Scientist: The target is a hemerythrin-like domain-containing protein from Penicillium, possibly just one domain of it. Its site is mostly helical, with some adjoining loops.

The target sequence is: MNRITHTISADHRDLAQCYHRIIDATDENGQTCHQNQFTWQLARHLVGEEVVLFPAMEKYIRDDPVIDEEQQDFHPHPHQQIKEKLEIFQDLHCSDPRFVPTITDLMDDLAVHIHTEETLDLVKLESAITAEESDRLARSFCRTKWFAPTRAHPSMPDRPPYATAAALITAPLDRLKDLFCWWPDPDLYLGPEQEE

The starting minibinder, 79 residues long, is: SDREAKRARLERRAAHYREMIAELKEVIAEAKEYLAIVRAAGDDPDAEEELETLILVAEDMLYNSRWYLRRAERRLARL

Structure prediction before any mutation:
Amino acid sequence: MNRITHTISADHRDLAQCYHRIIDATDENGQTCHQNQFTWQLARHLVGEEVVLFPAMEKYIRDDPVIDEEQQDFHPHPHQQIKEKLEIFQDLHCSDPRFVPTITDLMDDLAVHIHTEETLDLVKLESAITAEESDRLARSFCRTKWFAPTRAHPSMPDRPPYATAAALITAPLDRLKDLFCWWPDPDLYLGPEQEE
Amino acid sequence: SDREAKRARLERRAAHYREMIAELKEVIAEAKEYLAIVRAAGDDPDAEEELETLILVAEDMLYNSRWYLRRAERRLARL
């Protein structure tokens, strides 16, 4: 049986490894290769968390089980700044003077997100769910990543990725990918509106 | 007011998840039609597995969208 915390943490270790390969690369082809791998892994990871992990956290994590749900809402740590920085980074050439500062700044934000998630949020989630539910979430996370976009494409995919050679499958896959872009409710992750 | 702002946010959330639910239902229905075609042909087990997996992903998203909608509706009723 898999546990969701192990699945998420393995992704985090892989991302850190990709980051170090970007920094340590000795030529432009290596930097670009590792940049593409990092972008692919992070884009998929963020979608899997937003679609699978965050709903589970909001459903099961409570600060005080006797307090009204409205008063104790759990809100996952937002991805918005990470996604914005990835969108910038994924299009930079490795010779651009912004290349290293951008990935370093992104990793600073990602490290805070990872730390909070691994030391607080995932611990709370795992204590609130059964081993069977943890395994179900882990499998759901992996399945979702299989269809997730490979870049930070916030609005629309440029073209459908084809998981099969069959032309008949492309319409529902294309629609699912559009729904990944629409999944995050901006108001959930932005906090109180400025009209106050 | 804060109450008016909270109502507006909850109404936007409810509308968002109603639209998500409608779209997910269509994705699932279309994918099931294609799965039936692929199964009847019986000559592409990789496509069959991928359609089955796509349906599972969409069904998980549908369940979570319904949960979010119900929560938003409960909060609106309490305002």
């Amino acid at each position: 049986m898999n546990r969701i915390t192990h699945t998420i943490s393995a992704d985090h270790r892989d991302l850190a490894q990709c980051y170090h390969r970007i920094i340590d690369a000795t030529d432009e082809n290596g930097q670009t290769c590792h940049q593409n791998q990092f972008t692919w892994q992070l884009a998929r990871h963020l979608v899997g968390e937003e679609v699978v992990l965050f709903p589970a956290m909001e459903k099961y994590i409570r600060d005080d089980p006797v307090i009204d749900e409205e008063q104790q809402d759990f809100h996952p740590h937002p991805h918005q700044q990470i996604k914005e920085k990835l969108e910038i980074f994924q299009d930079l050439h490795c010779s651009d003077p912004r290349f290293v500062p951008t990935i370093t700044d992104l990793m600073d934000d990602l490290a805070v997100h990872i730390h909070t998630e691994e030391t607080l949020d995932l611990v709370k989630l795992e204590s609130a769910i059964t081993a069977e539910e943890s395994d179900r979430l882990a499998r759901s996370f992996c399945r979702t990543k299989w269809f997730a976009p490979t870049r930070a494409h916030p609005s629309m995919p440029d073209r459908p990725p084809y998981a099969t050679a069959a032309a008949l499958i492309t319409a529902p896959l294309d629609r699912l990918k559009d729904l990944f872009c629409w999944w995050p409710d901006p108001d959930l992750y932005l906090g109180p509106e400025q009209e106050e | 007011s804060d109450r008016e702002a909270k109502r507006a946010r909850l109404e936007r959330r409810a509308a968002h998840y109603r639209e998500m639910i409608a779209e997910l239902k269509e994705v699932i229905a279309e994918a099931k039609e294609y799965l039936a075609i692929v199964r009847a042909a019986g000559d592409d087990p990789d496509a069959e597995e991928e359609l089955e997996t796509l349906i599972l992903v969409a069904e998980d998203m549908l369940y979570n969208s319904r949960w979010y909608l119900r929560r938003a509706e409960r909060r609106l009723a309490r305002l």

Colleague: The binder meets that site with two helices. Every structure and outcome here is a prediction, and none comes from measurement. Each variant is built on, and compared with, the best design so far, the baseline.

Scientist: What happens with the binder mutations E26D, V57Q and R78N?

Colleague: They are expected to hurt badly, so the start remains the baseline. No reliable pose emerges. V57, on helix 2, normally nestles against target R143, T144, F147, L176 and F180, a largely greasy pocket that probably suits polar glutamine poorly. But E26D also alters a salt-bridge partner of target R175, so the blame is uncertain. R78 has no steady contact to lose.

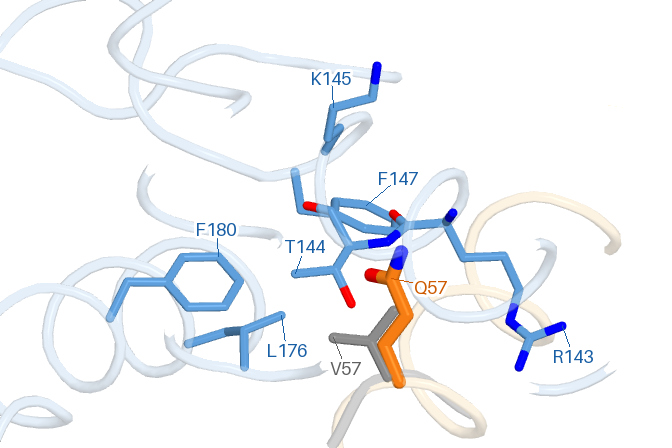
V57Q, with the variant laid onto the earlier pose, shows the old side chain in gray, the new in orange and target residues including F147, L176 and F180 in blue. Throughout, dashed lines are the polar contacts of just the one model drawn; the discussion ignores those that don't recur across predictions.

Scientist: And Y34R, on helix 1?

Colleague: That is expected to help, and it becomes the baseline. Like tyrosine, arginine lies against target L168 and P172, but it adds hydrogen bonds to the backbone of A167 and L168, a plausible source of the gain. Binder L54 also reaches target L176.

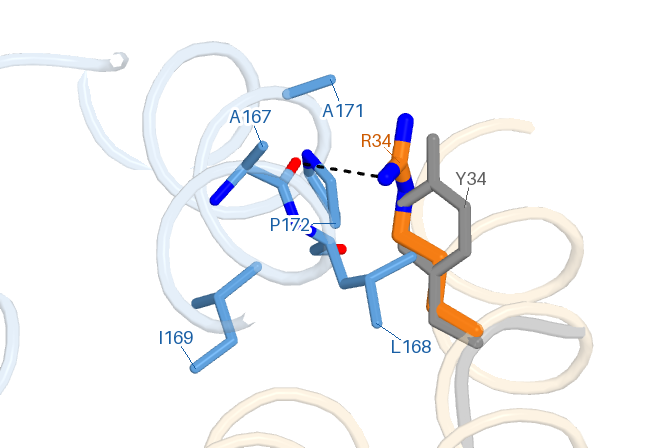
Y34R beside target A167, L168 and P172.

Scientist: What about W67R, on helix 2?

Colleague: It is expected to hurt a great deal and is dropped. Tryptophan rests on target E58 and K59. Arginine keeps K59 and hydrogen-bonds to the backbone of P55, but leaves E58, while binder D60 loses its salt bridge to target R143. A broad ring probably suits this surface better than a positive charge beside a lysine.

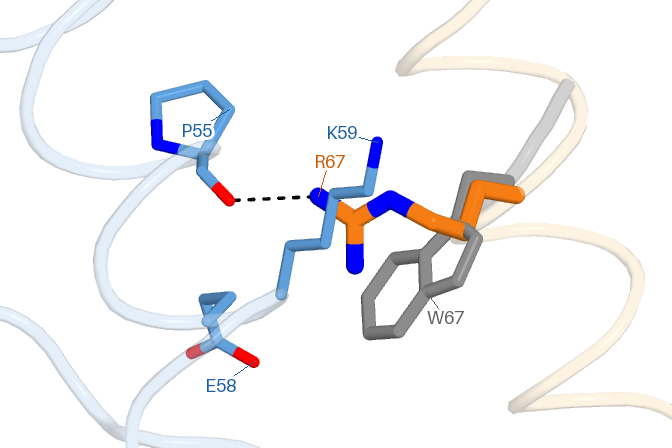
W67R with target P55, E58 and K59.

Scientist: How do E50M and A58L fare on that helix?

Colleague: The pair is expected to help, and both join the baseline. Methionine keeps glutamate's contacts with target F147 and I169 and adds W146. Leucine settles against target L176, which alanine only grazes. Fuller hydrophobic packing is the likely reason, though neither mutation can be credited alone.

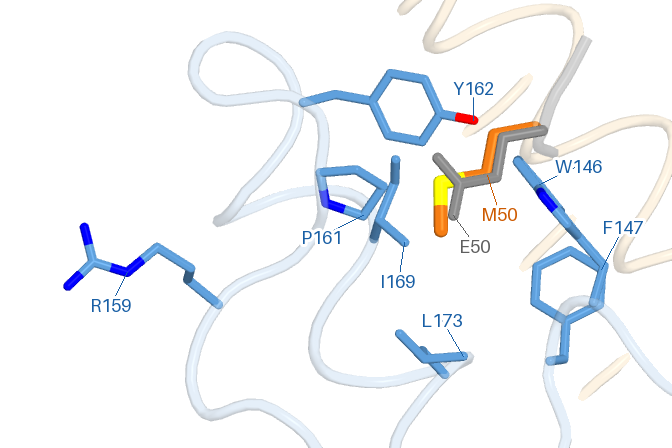
E50M near target W146, F147 and I169.

Scientist: What does R13F do on helix 1?

Colleague: This one is expected to hurt, so R13 stays. Arginine forms salt bridges with target E70 and D185, whereas phenylalanine leans on P186. Among these acidic loops, a nonpolar contact seems a poor exchange for charge pairing.

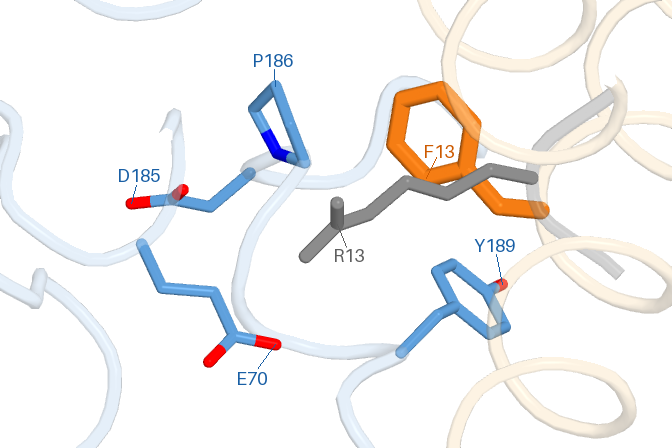
R13F among target E70, D185 and P186.

Scientist: Suppose E26K, E30R and W67Y come together.

Colleague: They are expected to hurt severely, and the baseline holds. The variant has no dependable pose. Binder E26 and E30 both pair with target R175 in the baseline, so reversing their charges plausibly brings repulsion. The effect of a smaller ring over target E58 and K59 can't be separated out.

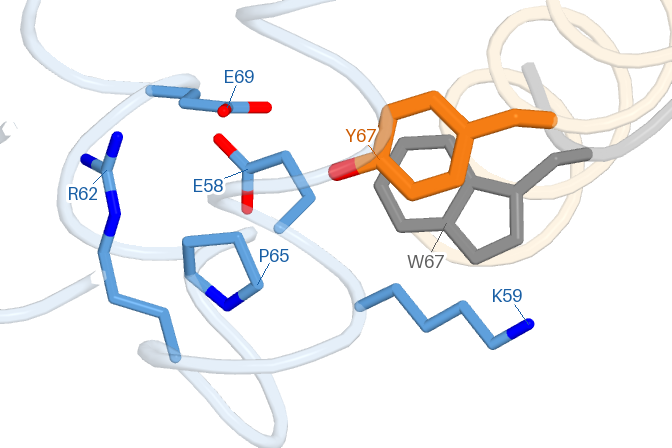
W67Y near target E58, K59 and R62.

Scientist: And T53W with N64Y?

Colleague: That variant is expected to hurt greatly and is discarded. On helix 2, T53 sits against target R143 and F147, while N64 hydrogen-bonds to the backbone of target V51 and touches P55 and W183. Large rings may not fit these close quarters, though the variant's placement is too uncertain to tell.

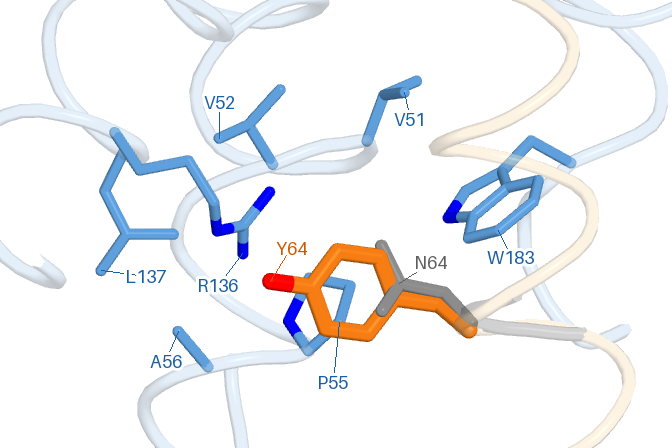
N64Y, with the variant laid onto the earlier pose, near target V51, P55 and W183.

Scientist: What comes of E23L and M61F?

Colleague: Together they are expected to hurt, and neither is kept. Leucine still touches target R175 and L179, but gives up the salt bridge and the W182 contact. Phenylalanine occupies methionine's hydrophobic pocket without reaching target L179. Binder E30 also loses its bridge to target R175, so either charge pairing or pocket fit could matter.

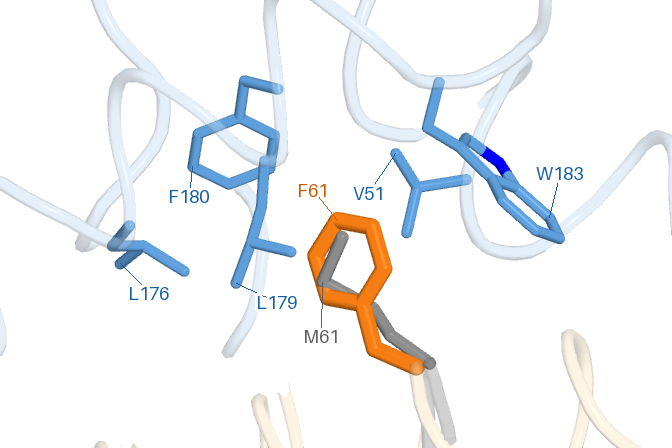
M61F amid target V51, L176, L179, F180 and W183.

Scientist: How about K6R, early in helix 1?

Colleague: Little change is expected, so K6 remains. Arginine keeps the contact with target E70 and adds a salt bridge to D68. An extra charge pair at the edge, probably exposed to water, may be worth little.

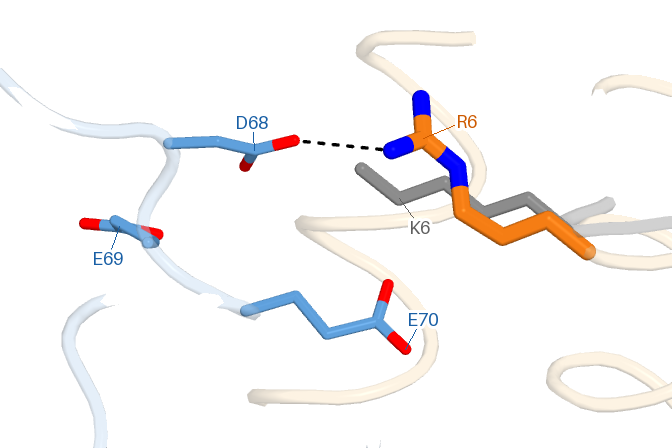
K6R beside target D68, E69 and E70.

Scientist: What of R13H, E26K and E30K?

Colleague: The combination is expected to hurt and is set aside. The salt bridges from these positions to target E70, D185 and R175 vanish, and the binder shifts. H13 and K26 find no steady partner, while K30 meets target I169. This suggests that matched charges help hold helix 1 in place.

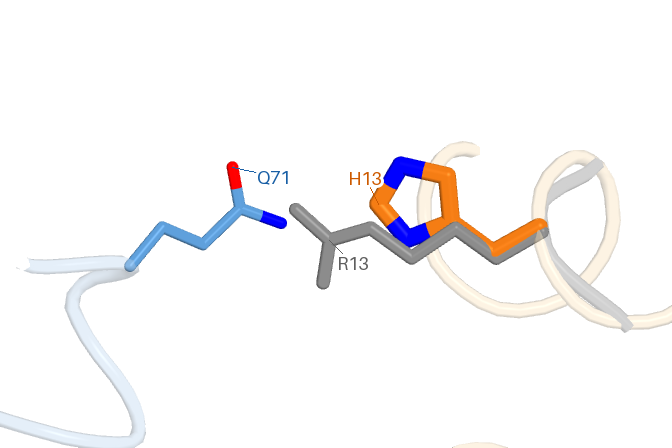
R13H, with the old binder laid onto the new pose, near target Q71.

Scientist: And R9Q with L56D?

Colleague: They are expected to hurt, leaving the baseline as it is. Glutamine still touches target D187 but lacks arginine's bridge to E70. Aspartate hardly reaches target R143, where leucine rests, and binder D60 loses its bridge to that arginine. Placing an opposite charge nearby doesn't guarantee a pairing.

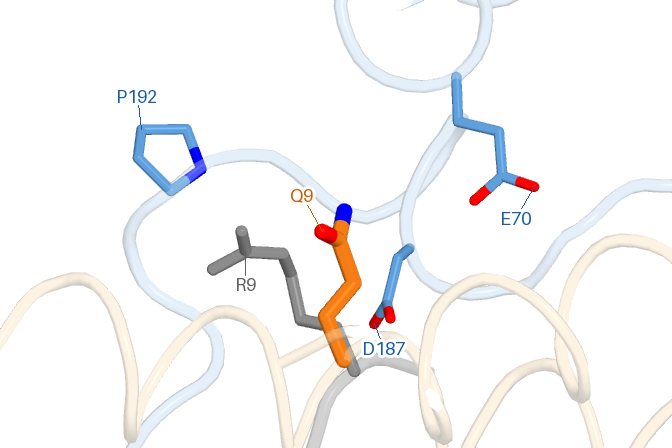
R9Q with target E70, D187 and P192.

Scientist: Where do A31S, W67F and Y68R lead?

Colleague: They are expected to leave things about level, and aren't adopted. Serine, like alanine, only brushes target P172. Phenylalanine preserves the ring contacts with target E58 and K59. R68 replaces tyrosine's packing on target P55 and E58, and its hydrogen bond, with an E58 salt bridge. Each may be tolerated, or their effects may cancel.

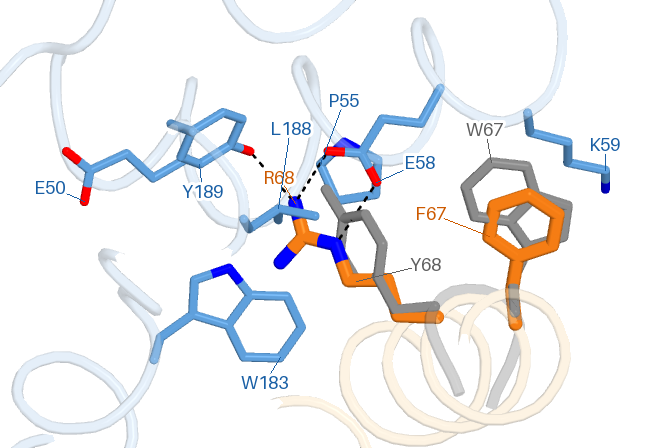
Y68R and W67F near target P55, E58, K59 and W183.

Scientist: What does E23V do alone?

Colleague: It is expected to make no real difference, so E23 stays. Valine loses the bridge to target R175 but retains L179 and W182. That bridge looks dispensable, perhaps because binder E26 and E30 serve the same arginine.

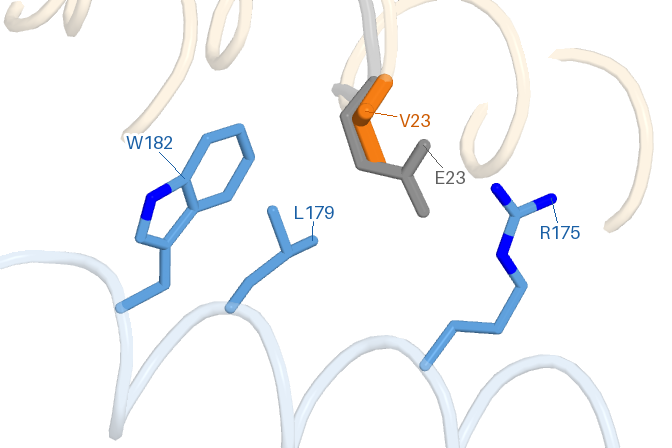
E23V beside target R175, L179 and W182.

Scientist: How do M50I and R71Q compare with the baseline?

Colleague: These helix 2 mutations are expected to hurt and aren't carried forward. Branched isoleucine touches target I169 but lacks methionine's reach to W146 and F147. Glutamine loses the salt bridge to target E58. Either loss could be responsible.

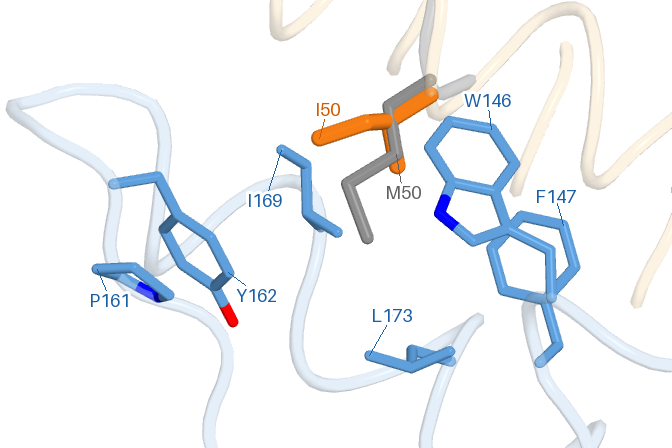
M50I near target W146, F147 and I169.

Scientist: And R13P with L56V?

Colleague: This pair is expected to hurt, so the baseline stands. Proline forfeits the bridges to target E70 and D185 and, lacking a backbone amide hydrogen, may distort helix 1. Valine maintains leucine's contact with target R143, making proline the likelier cause, though it isn't isolated.

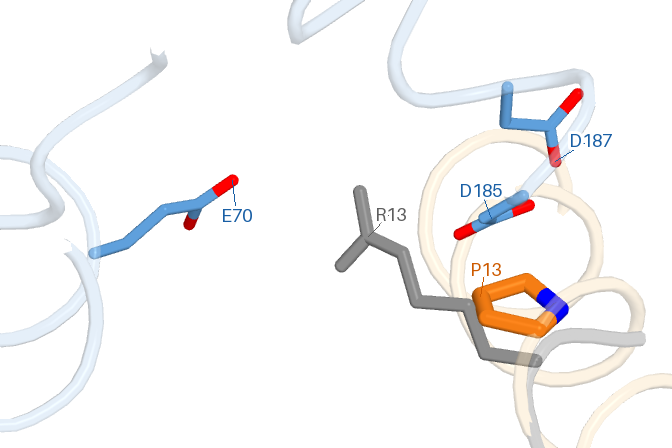
R13P with target E70, D185 and D187.

Scientist: What happens with A47G and L54H?

Colleague: They are expected to hurt sharply and are rejected. No convincing pose forms. L54 lies among target F147, P172, L173 and L176, where a polar histidine would probably be ill at ease. A47 only skims target A165 and I169, but glycine could loosen the start of helix 2.

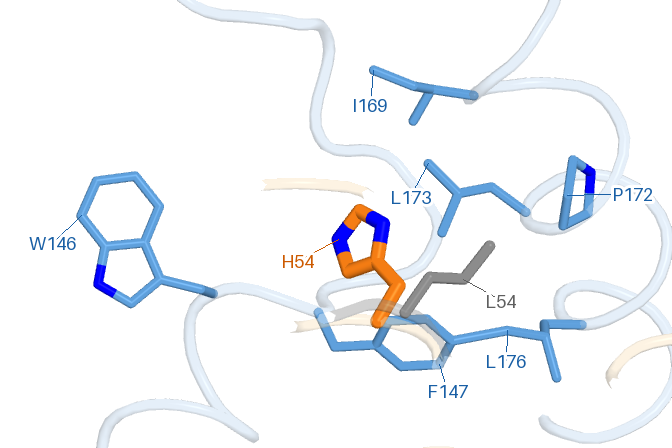
L54H amid target F147, P172, L173 and L176.

Scientist: What about A5R, R34N and L54M?

Colleague: This set is expected to help and becomes the baseline. Position 5 has no steady contact either way. Asparagine keeps the packing and backbone hydrogen bond at target L168 but lets go of A167 and P172. Methionine holds target F147, P172 and L173, without L176. Although binder A47 now rests on target I169, the contacts don't readily explain the gain.

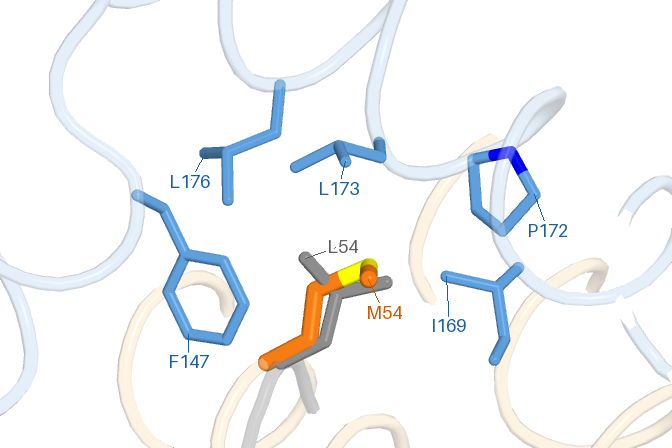
L54M among target F147, P172, L173 and L176.

Scientist: And V27F with N34D?

Colleague: The two are expected to hurt, and neither is retained. Phenylalanine adds target L176 and L179 to valine's P172 and R175, but binder L24 loses target L179, and binder I37 and V38 lose target L168. The ring may be pushing helix 1 away. Aspartate still touches L168, but can't donate asparagine's hydrogen bond to its backbone.

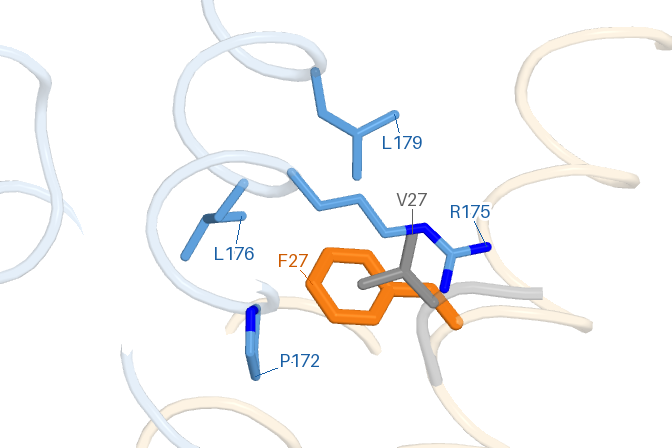
V27F beside target P172, R175, L176 and L179.

Scientist: Which design comes out best overall?

Colleague: The one carrying A5R, Y34N, E50M, L54M and A58L relative to the start. It is predicted to be far better than the starting design, with a confidently modelled interface.

Its sequence is: SDRERKRARLERRAAHYREMIAELKEVIAEAKENLAIVRAAGDDPDAEEMLETMILVLEDMLYNSRWYLRRAERRLARL

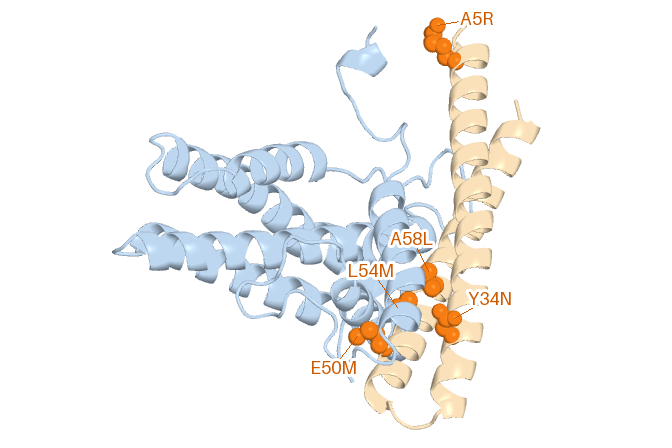
The whole final complex, with the target pale blue, the binder pale orange and side chains that differ from the start as orange spheres.

Scientist: So what does this target want from a binder?

Colleague: The predictions favor a hydrophobic stripe on helix 2, with M50, M54, V57, L58 and M61 covering target F147, I169, L173, L176, F180 and W183. Nearby, they favor an aromatic ring at binder position 67 over target E58 and K59, and a hydrogen-bond donor at binder position 34 for the backbone of target L168.

Around that core they favor complementary charges: binder R13 facing target D185, binder E26 and E30 facing R175, binder D60 facing R136 and R143, and binder R71 facing E58. They disfavor polar residues in the stripe, positive charges near target R175, bulky rings at binder positions 27, 53, 61 and 64, and proline or glycine within the helices. Most of those cautions come from combined mutations, so the clearest single-position lessons concern 13, 34 and 67.